# Editing a minibinder against YhbY

The binder covers a surface of the ribosome assembly RNA-binding protein YhbY, from Myxococcota, that consists of a helix rich in acidic and polar side chains, a short strand and nearby loops.

Target sequence, possibly one domain of the protein: MELKGKQRRHLRALGHHLEPVVYVGRNGLGEPQYEAIRQALYDHELIKIKLGKGAEIDLKEMVESIVANTRAACVQTLGKTALFYAPNPDHQRIKLPDPEKDGEDEGEEKP

Starting binder, 69 residues: GESEAERRRRIRRILEKYRPEFLAAGRFFRAPARAGDLPDTPEFIAALRLYRALSRLYHRQGLLSPEDQ

This is the structural model for those sequences.
């Protein structure tokens, strides 16, 4: 899914104090990990995932694999963590700002 | 045959009957995710997929409080 700059800033602010709810460890990313990630996104919509020290992949690979194998967007990376968002189709809890409400172009800011 | 409304009511009654078992399973499948080493077996994957499908059904029926999630 695609997120606009205003929406990314909103999600980044909401996620600032989150603790990781998923760790990617020695077994890396496979179908059981993706299913667990899908459930966590369904429960919370916005989650942090941390790359563990024993993992064989780096953070970029982790993010690319999760985006490719789930419907989540990566909002931010910081250190060994990445913040992911996917709306709950049955009960969306996080309301995203309207990207075109004011007609003013809000520049994207990346960490 | 059974109407859509009758089927929904029957499904809801079944979900209500087994809600304690679903919540118990949730304590396993929704544990905070230091579970980076999940089993990579067909049986575990099938169980997790079934849990996820039930989670959606319970949610759509309004049978989960925020505390159950």
């Amino acid at each position: 899914m695609e997120l606009k700059g205003k929406q990314r800033r909103h999600l980044r602010a909401l996620g600032h104090h989150l603790e990781p709810v998923v760790y990617v460890g020695r077994n890396g990313l496979g179908e059981p990990q993706y299913e667990a990630i899908r459930q966590a996104l369904y429960d919370h919509e916005l989650i942090k995932i941390k790359l563990g020290k024993g993992a064989e992949i780096d953070l970029k690979e982790m993010v690319e694999s999760i985006v490719a194998n789930t419907r989540a967007a990566c909002v931010q990376t910081l250190g060994k963590t990445a913040l992911f968002y996917a709306p709950n189709p049955d009960h969306q809890r996080i309301k995203l700002p309207d990207p075109e409400k004011d007609g003013e172009d809000e520049g994207e800011e990346k960490p | 045959g059974e109407s859509e409304a009758e089927r929904r009511r029957r499904i809801r009654r079944i979900l209500e009957k087994y809600r304690p078992e679903f919540l118990a399973a949730g304590r396993f499948f929704r544990a905070p995710a230091r579970a980076g080493d999940l089993p990579d077996t067909p049986e575990f994957i099938a169980a997790l997929r079934l849990y996820r499908a039930l989670s959606r059904l319970y949610h759509r029926q309004g049978l989960l409080s925020p505390e159950d999630q």

All structures and binding effects described here come from computation, and none is measured. At the start, the binder's second helix lies against the target's helix, from E31 to Y42, while the end of its first helix meets the target's strand at Y23. Each variant is compared with its parent, the best design up to that point.

## R34K and Q61A

Binder R34, in the first helix, rests against target Y23, while binder Q61, in the second, has no lasting target contact. What happens when they become lysine and alanine?

The variant scores above the starting design and becomes the parent. Neither new residue holds a steady contact with the target, so the contacts do not explain the gain, and this comparison cannot divide the credit between the edits.

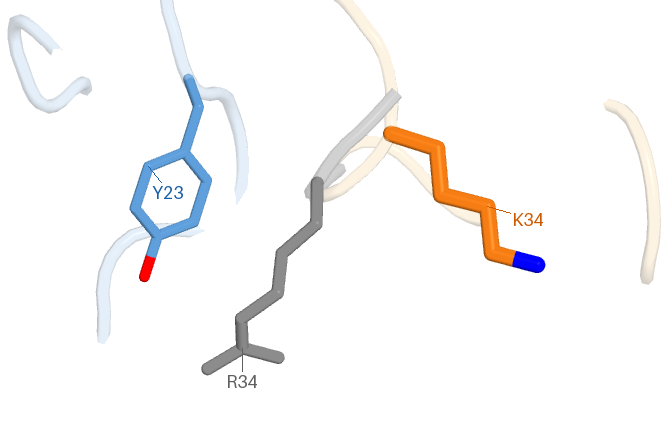
R34K near target Y23, with the old side chain in gray, the new one in orange and the target's residues in blue. The close-ups each come from a single predicted structure, whose polar contacts are dashed; only those that persist from model to model count as bonds in the text.

## S55R

Binder S55, in the second helix, hydrogen-bonds to target Q39. How does a long, positive arginine fare here?

It is a far poorer predicted binder, and the parent stays. The variant cannot be placed on the target with confidence, so its contacts are unknown. Serine probably suits a close approach between the helices, where arginine may lack room despite the acidic surface nearby.

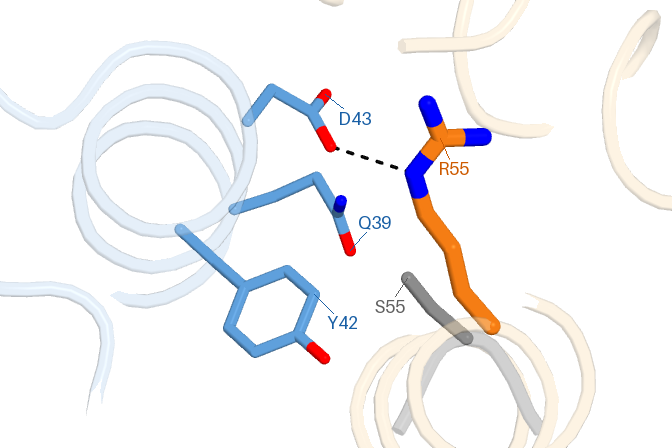
S55R with target Q39, Y42 and D43.

## R30K and R52Q

Binder R30, in the first helix, forms a salt bridge with target D43. Binder R52, in the second, lies against target E35, R38 and Q39, pairing with E35 while close to the like charge of R38. What do lysine at 30 and glutamine at 52 do together?

The variant ranks far worse and is dropped, with no reliable binding arrangement. Glutamine cannot form the salt bridge to E35, which is a plausible cause, but the shorter reach of lysine at 30 could also contribute.

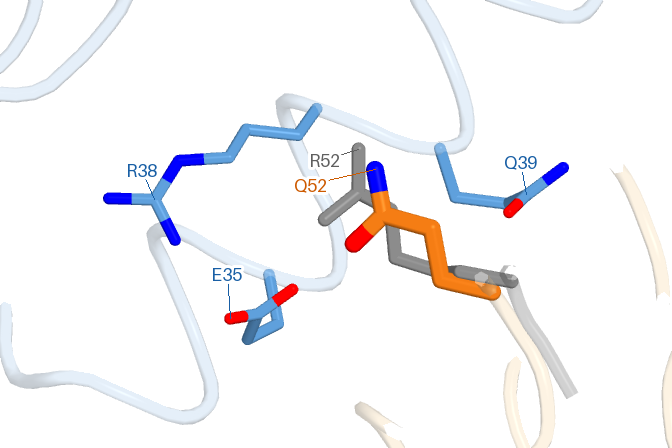
R52Q with target E35, R38 and Q39.

## E21P

Binder E21 sits in the first helix and makes no steady contact with the target. Does a proline there matter?

The modelled interaction gets stronger, and E21P is carried forward. The proline also stays off the target, but contacts shift elsewhere. Binder A33 gains a backbone hydrogen bond with target Y23, binder K34 settles against Y23, and the backbone of binder L38 bonds to target N27. Binder F44 leaves target P32. Proline may bend the helix in a way that presents its end better to the strand.

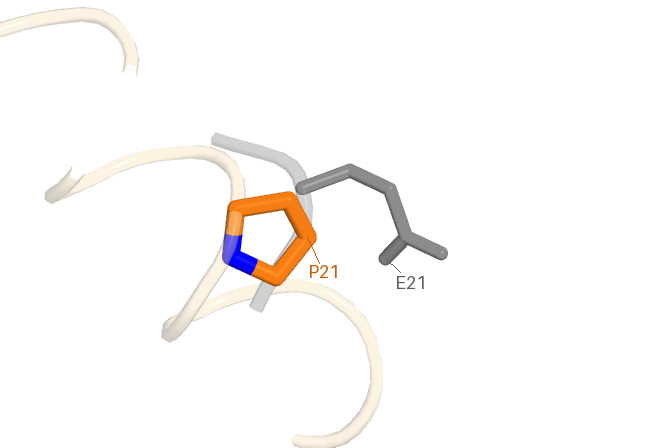
E21P, with no target residue close enough to be drawn.

## K34R

Binder K34 now rests against target Y23. What follows if arginine returns to this position?

The variant scores far below the parent, so lysine stays. Arginine keeps no steady target contact, and binder L38 loses both its backbone hydrogen bond to target N27 and its contact with target Q33. Since the charge is unchanged, the bulkier guanidinium group may be unsettling the neighbouring loop. This hints that R34K contributed to the earlier gain, although the parent has changed since.

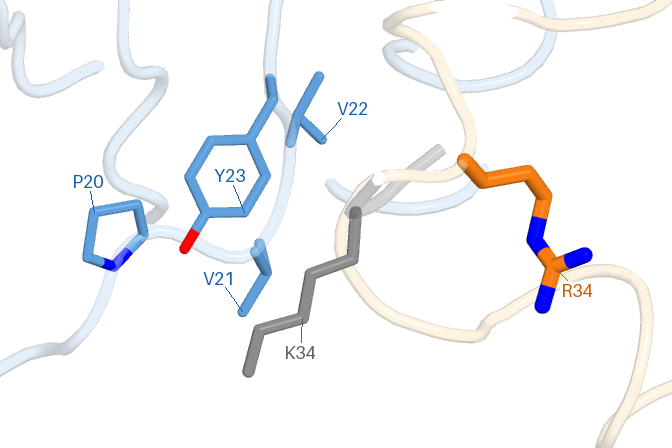
K34R with target P20, V21, V22 and Y23.

## P39E

Binder P39, in the loop between the helices, only grazes target P32. What is the effect of glutamate?

The edit is expected to reduce affinity sharply and is not kept. No dependable model of the complex emerges. Proline's rigid ring may hold the loop in shape, and glutamate would both loosen it and add negative charge near an acidic part of the target.

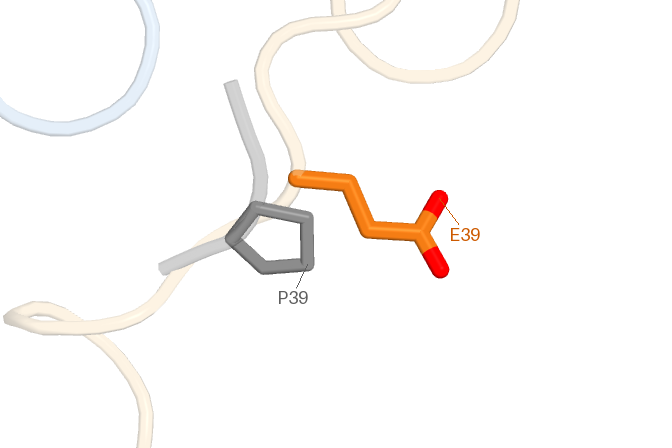
P39E, with no target residue near enough to show.

## P32H

The binder's own P32, near the end of its first helix, has no lasting contact with the target. How does histidine compare?

This variant is a far better predicted binder and becomes the parent. Histidine makes no steady target contact either, but binder K34 gains a backbone-to-backbone hydrogen bond with target V21. Removing proline may free this stretch to line up with the target's strand, so the benefit need not be specific to histidine.

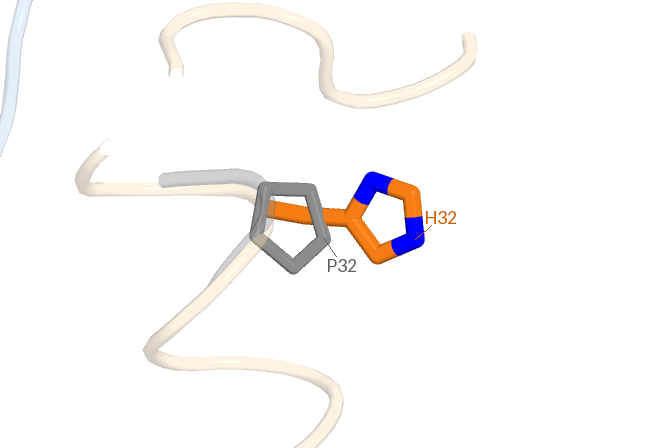
P32H, with no target residue within drawing range.

## A33L

Binder A33 makes a backbone-to-backbone hydrogen bond with target Y23. What does a larger hydrophobic side chain do here?

The modelled interaction gets much weaker, and alanine stays. Leucine keeps the Y23 bond and reaches target A36, while binder K34 loses its bond to target V21. The extra bulk probably disturbs the close fit along the strand, outweighing the added contact.

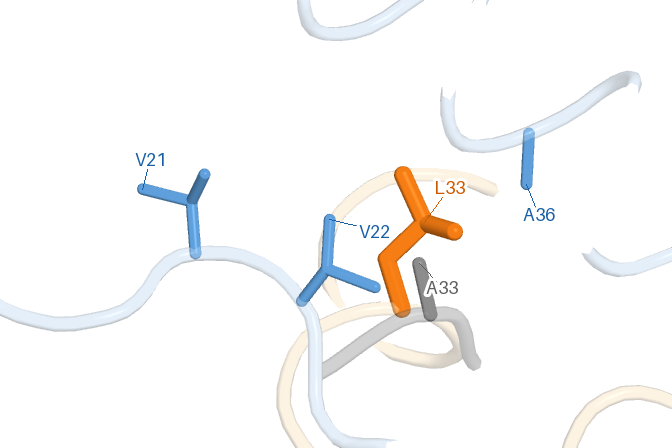
A33L with target V21, V22 and A36.

## R52Y

Binder R52 lies along target E35, R38 and Q39, with a salt bridge to E35 and now a hydrogen bond to Q39. How does tyrosine fare in its place?

It ranks worse, and the parent is retained. Tyrosine leans on target Q39 and Y42 but gives up the salt bridge and hydrogen bond, while binder L48 shifts from target A36 to P32. Those polar bonds appear to be worth more than aromatic packing, even with target R38 close enough to repel arginine.

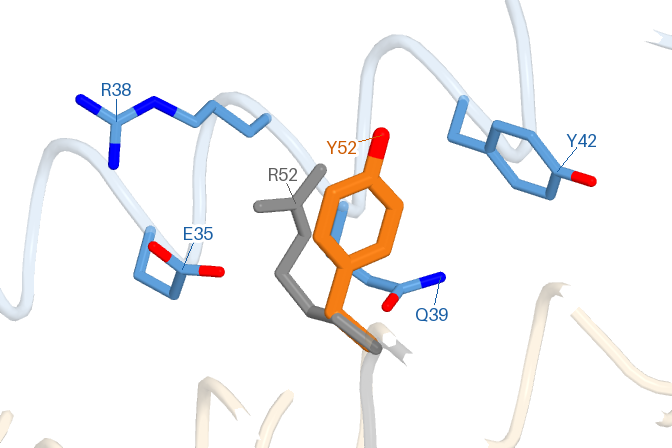
R52Y with target E35, R38, Q39 and Y42.

## D40P

Binder D40, in the loop, sits against target P32. What comes of replacing it with proline?

The variant scores level with the parent, which stays. Proline only brushes target N27 and P32. Binder L38 gains a backbone hydrogen bond to target Q33, and binder K34 loses its bond to target V21. These changes may offset each other, and aspartate seems dispensable.

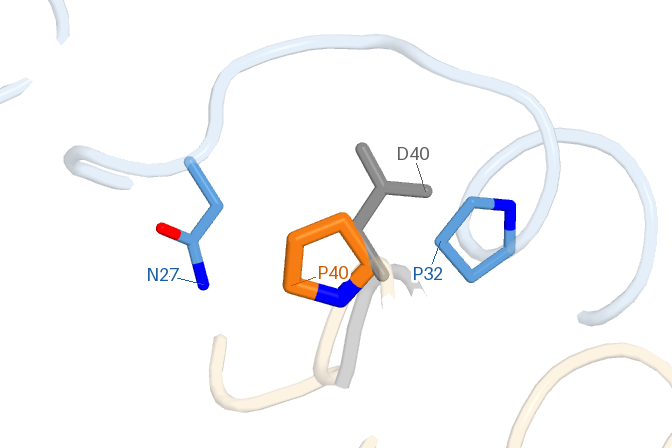
D40P with target N27 and P32.

## A35D

Binder A35, at the end of the first helix, makes only slight contact with target Y23. Does a negative charge change anything?

Predicted affinity is about the same, and the edit is not adopted. Aspartate touches Y23 just as lightly, which suggests that this side chain points mostly toward solvent.

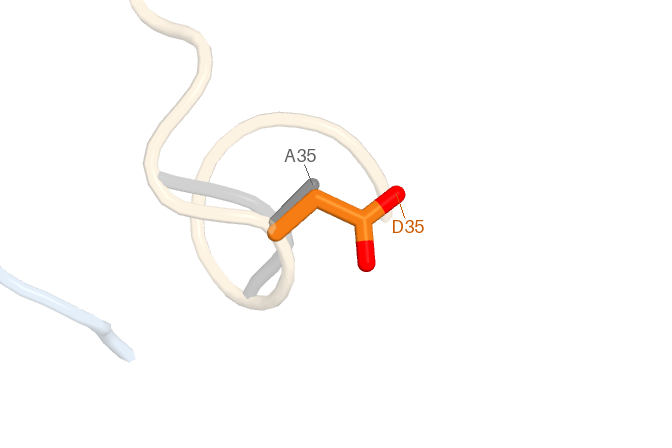
A35D, with no target residue close enough to appear.

## H59R

Binder H59, late in the second helix, lies against target Y42. What does arginine make of this site?

The variant ranks alongside the parent, so histidine stays. Arginine keeps the Y42 contact and extends to target H91. Either side chain can apparently cover the tyrosine, and the longer reach brings no clear predicted benefit.

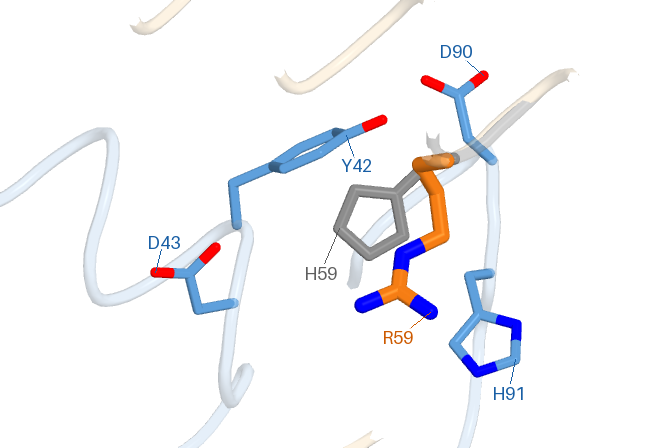
H59R with target Y42, D43, D90 and H91.

## I45F and R52K

Binder I45, in the second helix, contacts target E31 and P32, while binder R52 bonds to target E35 and Q39 beside R38. How do phenylalanine at 45 and lysine at 52 perform together?

The pair scores far below the parent and is discarded. Its placement on the target is too uncertain to read contacts from. Phenylalanine may crowd P32, or lysine may fail to bridge E35 and Q39 as arginine does, but the effects cannot be separated.

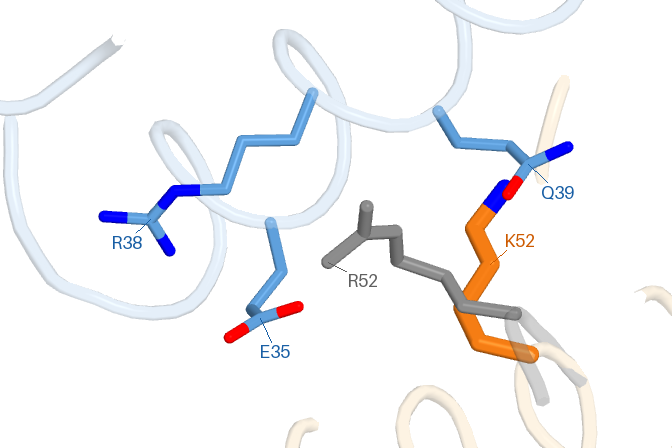
R52K laid onto the parent's pose, with target E35, R38 and Q39.

## D37M

Binder D37, in the loop, now only skims target N27. What happens with a hydrophobic methionine?

The modelled interaction is essentially unchanged, and the parent stays. Methionine also just skims N27, so this position probably has neither a pocket to fill nor a need for charge.

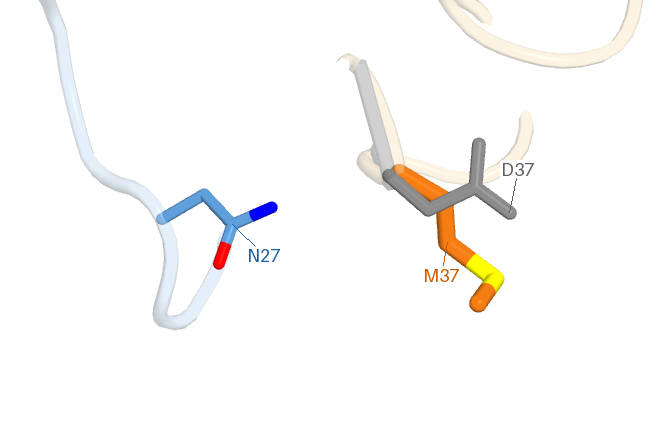
D37M with target N27.

## G36T

Binder G36 begins the loop and lightly touches target Y23 and N27. What does threonine do there?

The variant is a poorer predicted binder and is set aside. Threonine keeps only the faint Y23 contact. Binder D37 moves against target N27 and binder F44 against target P32, while binder K34 loses its bond to target V21. Glycine may permit a turn that a branched side chain resists. The lost bond is unlikely to be the whole explanation, since D40P also loses it at no clear cost.

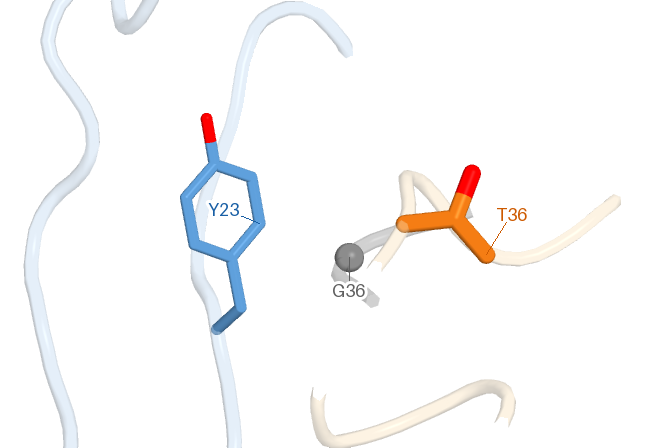
G36T with target Y23.

## K34Q

Binder K34 hydrogen-bonds through its backbone to target V21. How does an uncharged glutamine compare?

It scores about the same, and lysine is retained. Glutamine makes only glancing contact with target P20, V21 and Y23. Neither positive charge nor a steady V21 bond seems essential, which fits the idea that arginine's difficulty here lies in its size or shape.

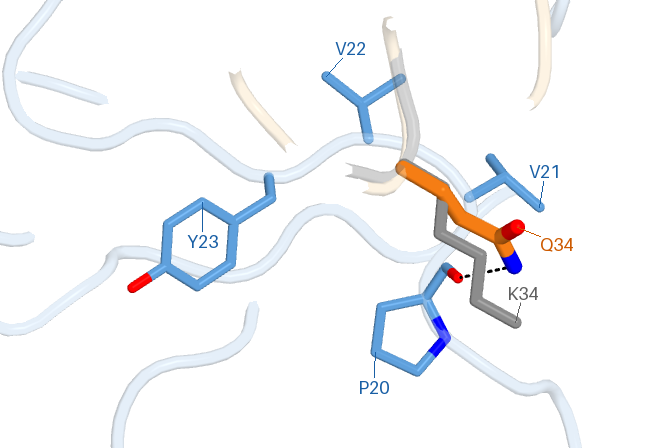
K34Q with target P20, V21, V22 and Y23.

## The resulting design

The best design carries E21P, P32H, R34K and Q61A. It ranks far better than the start, and its interface is predicted with confidence.

Final binder: GESEAERRRRIRRILEKYRPPFLAAGRFFRAHAKAGDLPDTPEFIAALRLYRALSRLYHRAGLLSPEDQ

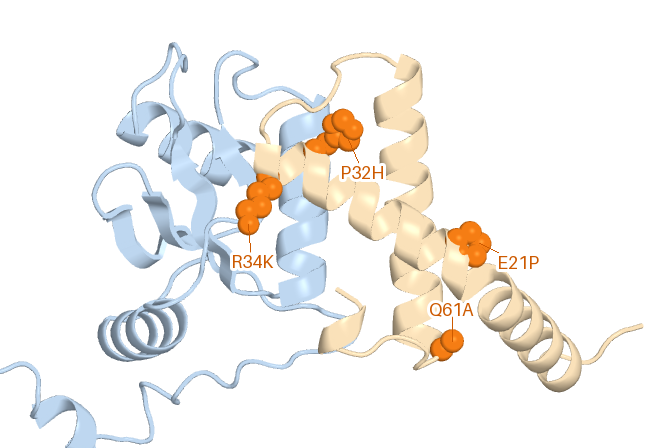
The whole final complex, with the target in pale blue, the binder in pale orange and the side chains that differ from the start as orange spheres.

## What this target wants

Along the target's helix, the predictions favor positive side chains facing the acidic residues, with aliphatic packing beside them. Binder R49 pairs with target E31 and E35, and binder R52 bonds to E35 and Q39. Binder I45 and L48 cover target E31, P32, E35 and A36, while binder Y51 and the small, polar S55 meet Q39. Farther along, binder R56 and H59 rest on target Y42, and binder R60 pairs with target D90. Of these positions, only 52, 55 and 59 are edited in isolation: arginine is favored over tyrosine at 52, serine over arginine at 55, and either histidine or arginine serves at 59.

At the target's strand, the predictions favor a close backbone approach to V21 and Y23. On the binder, that means a small alanine at 33, lysine or glutamine at 34, histidine over proline at 32, and proline over glutamate at 21. Binder G36 and P39 appear to shape the loop that brings L38 against target P32 and Q33, while binder positions 35, 37 and 40 tolerate the edits tried.

The models argue against added bulk at binder positions 33, 36 and 55, arginine at 34, glutamate at 39 and giving up R52. They also favor attention to residues that shape the binder, since E21P and P32H both improve predicted binding without a steady target contact of their own.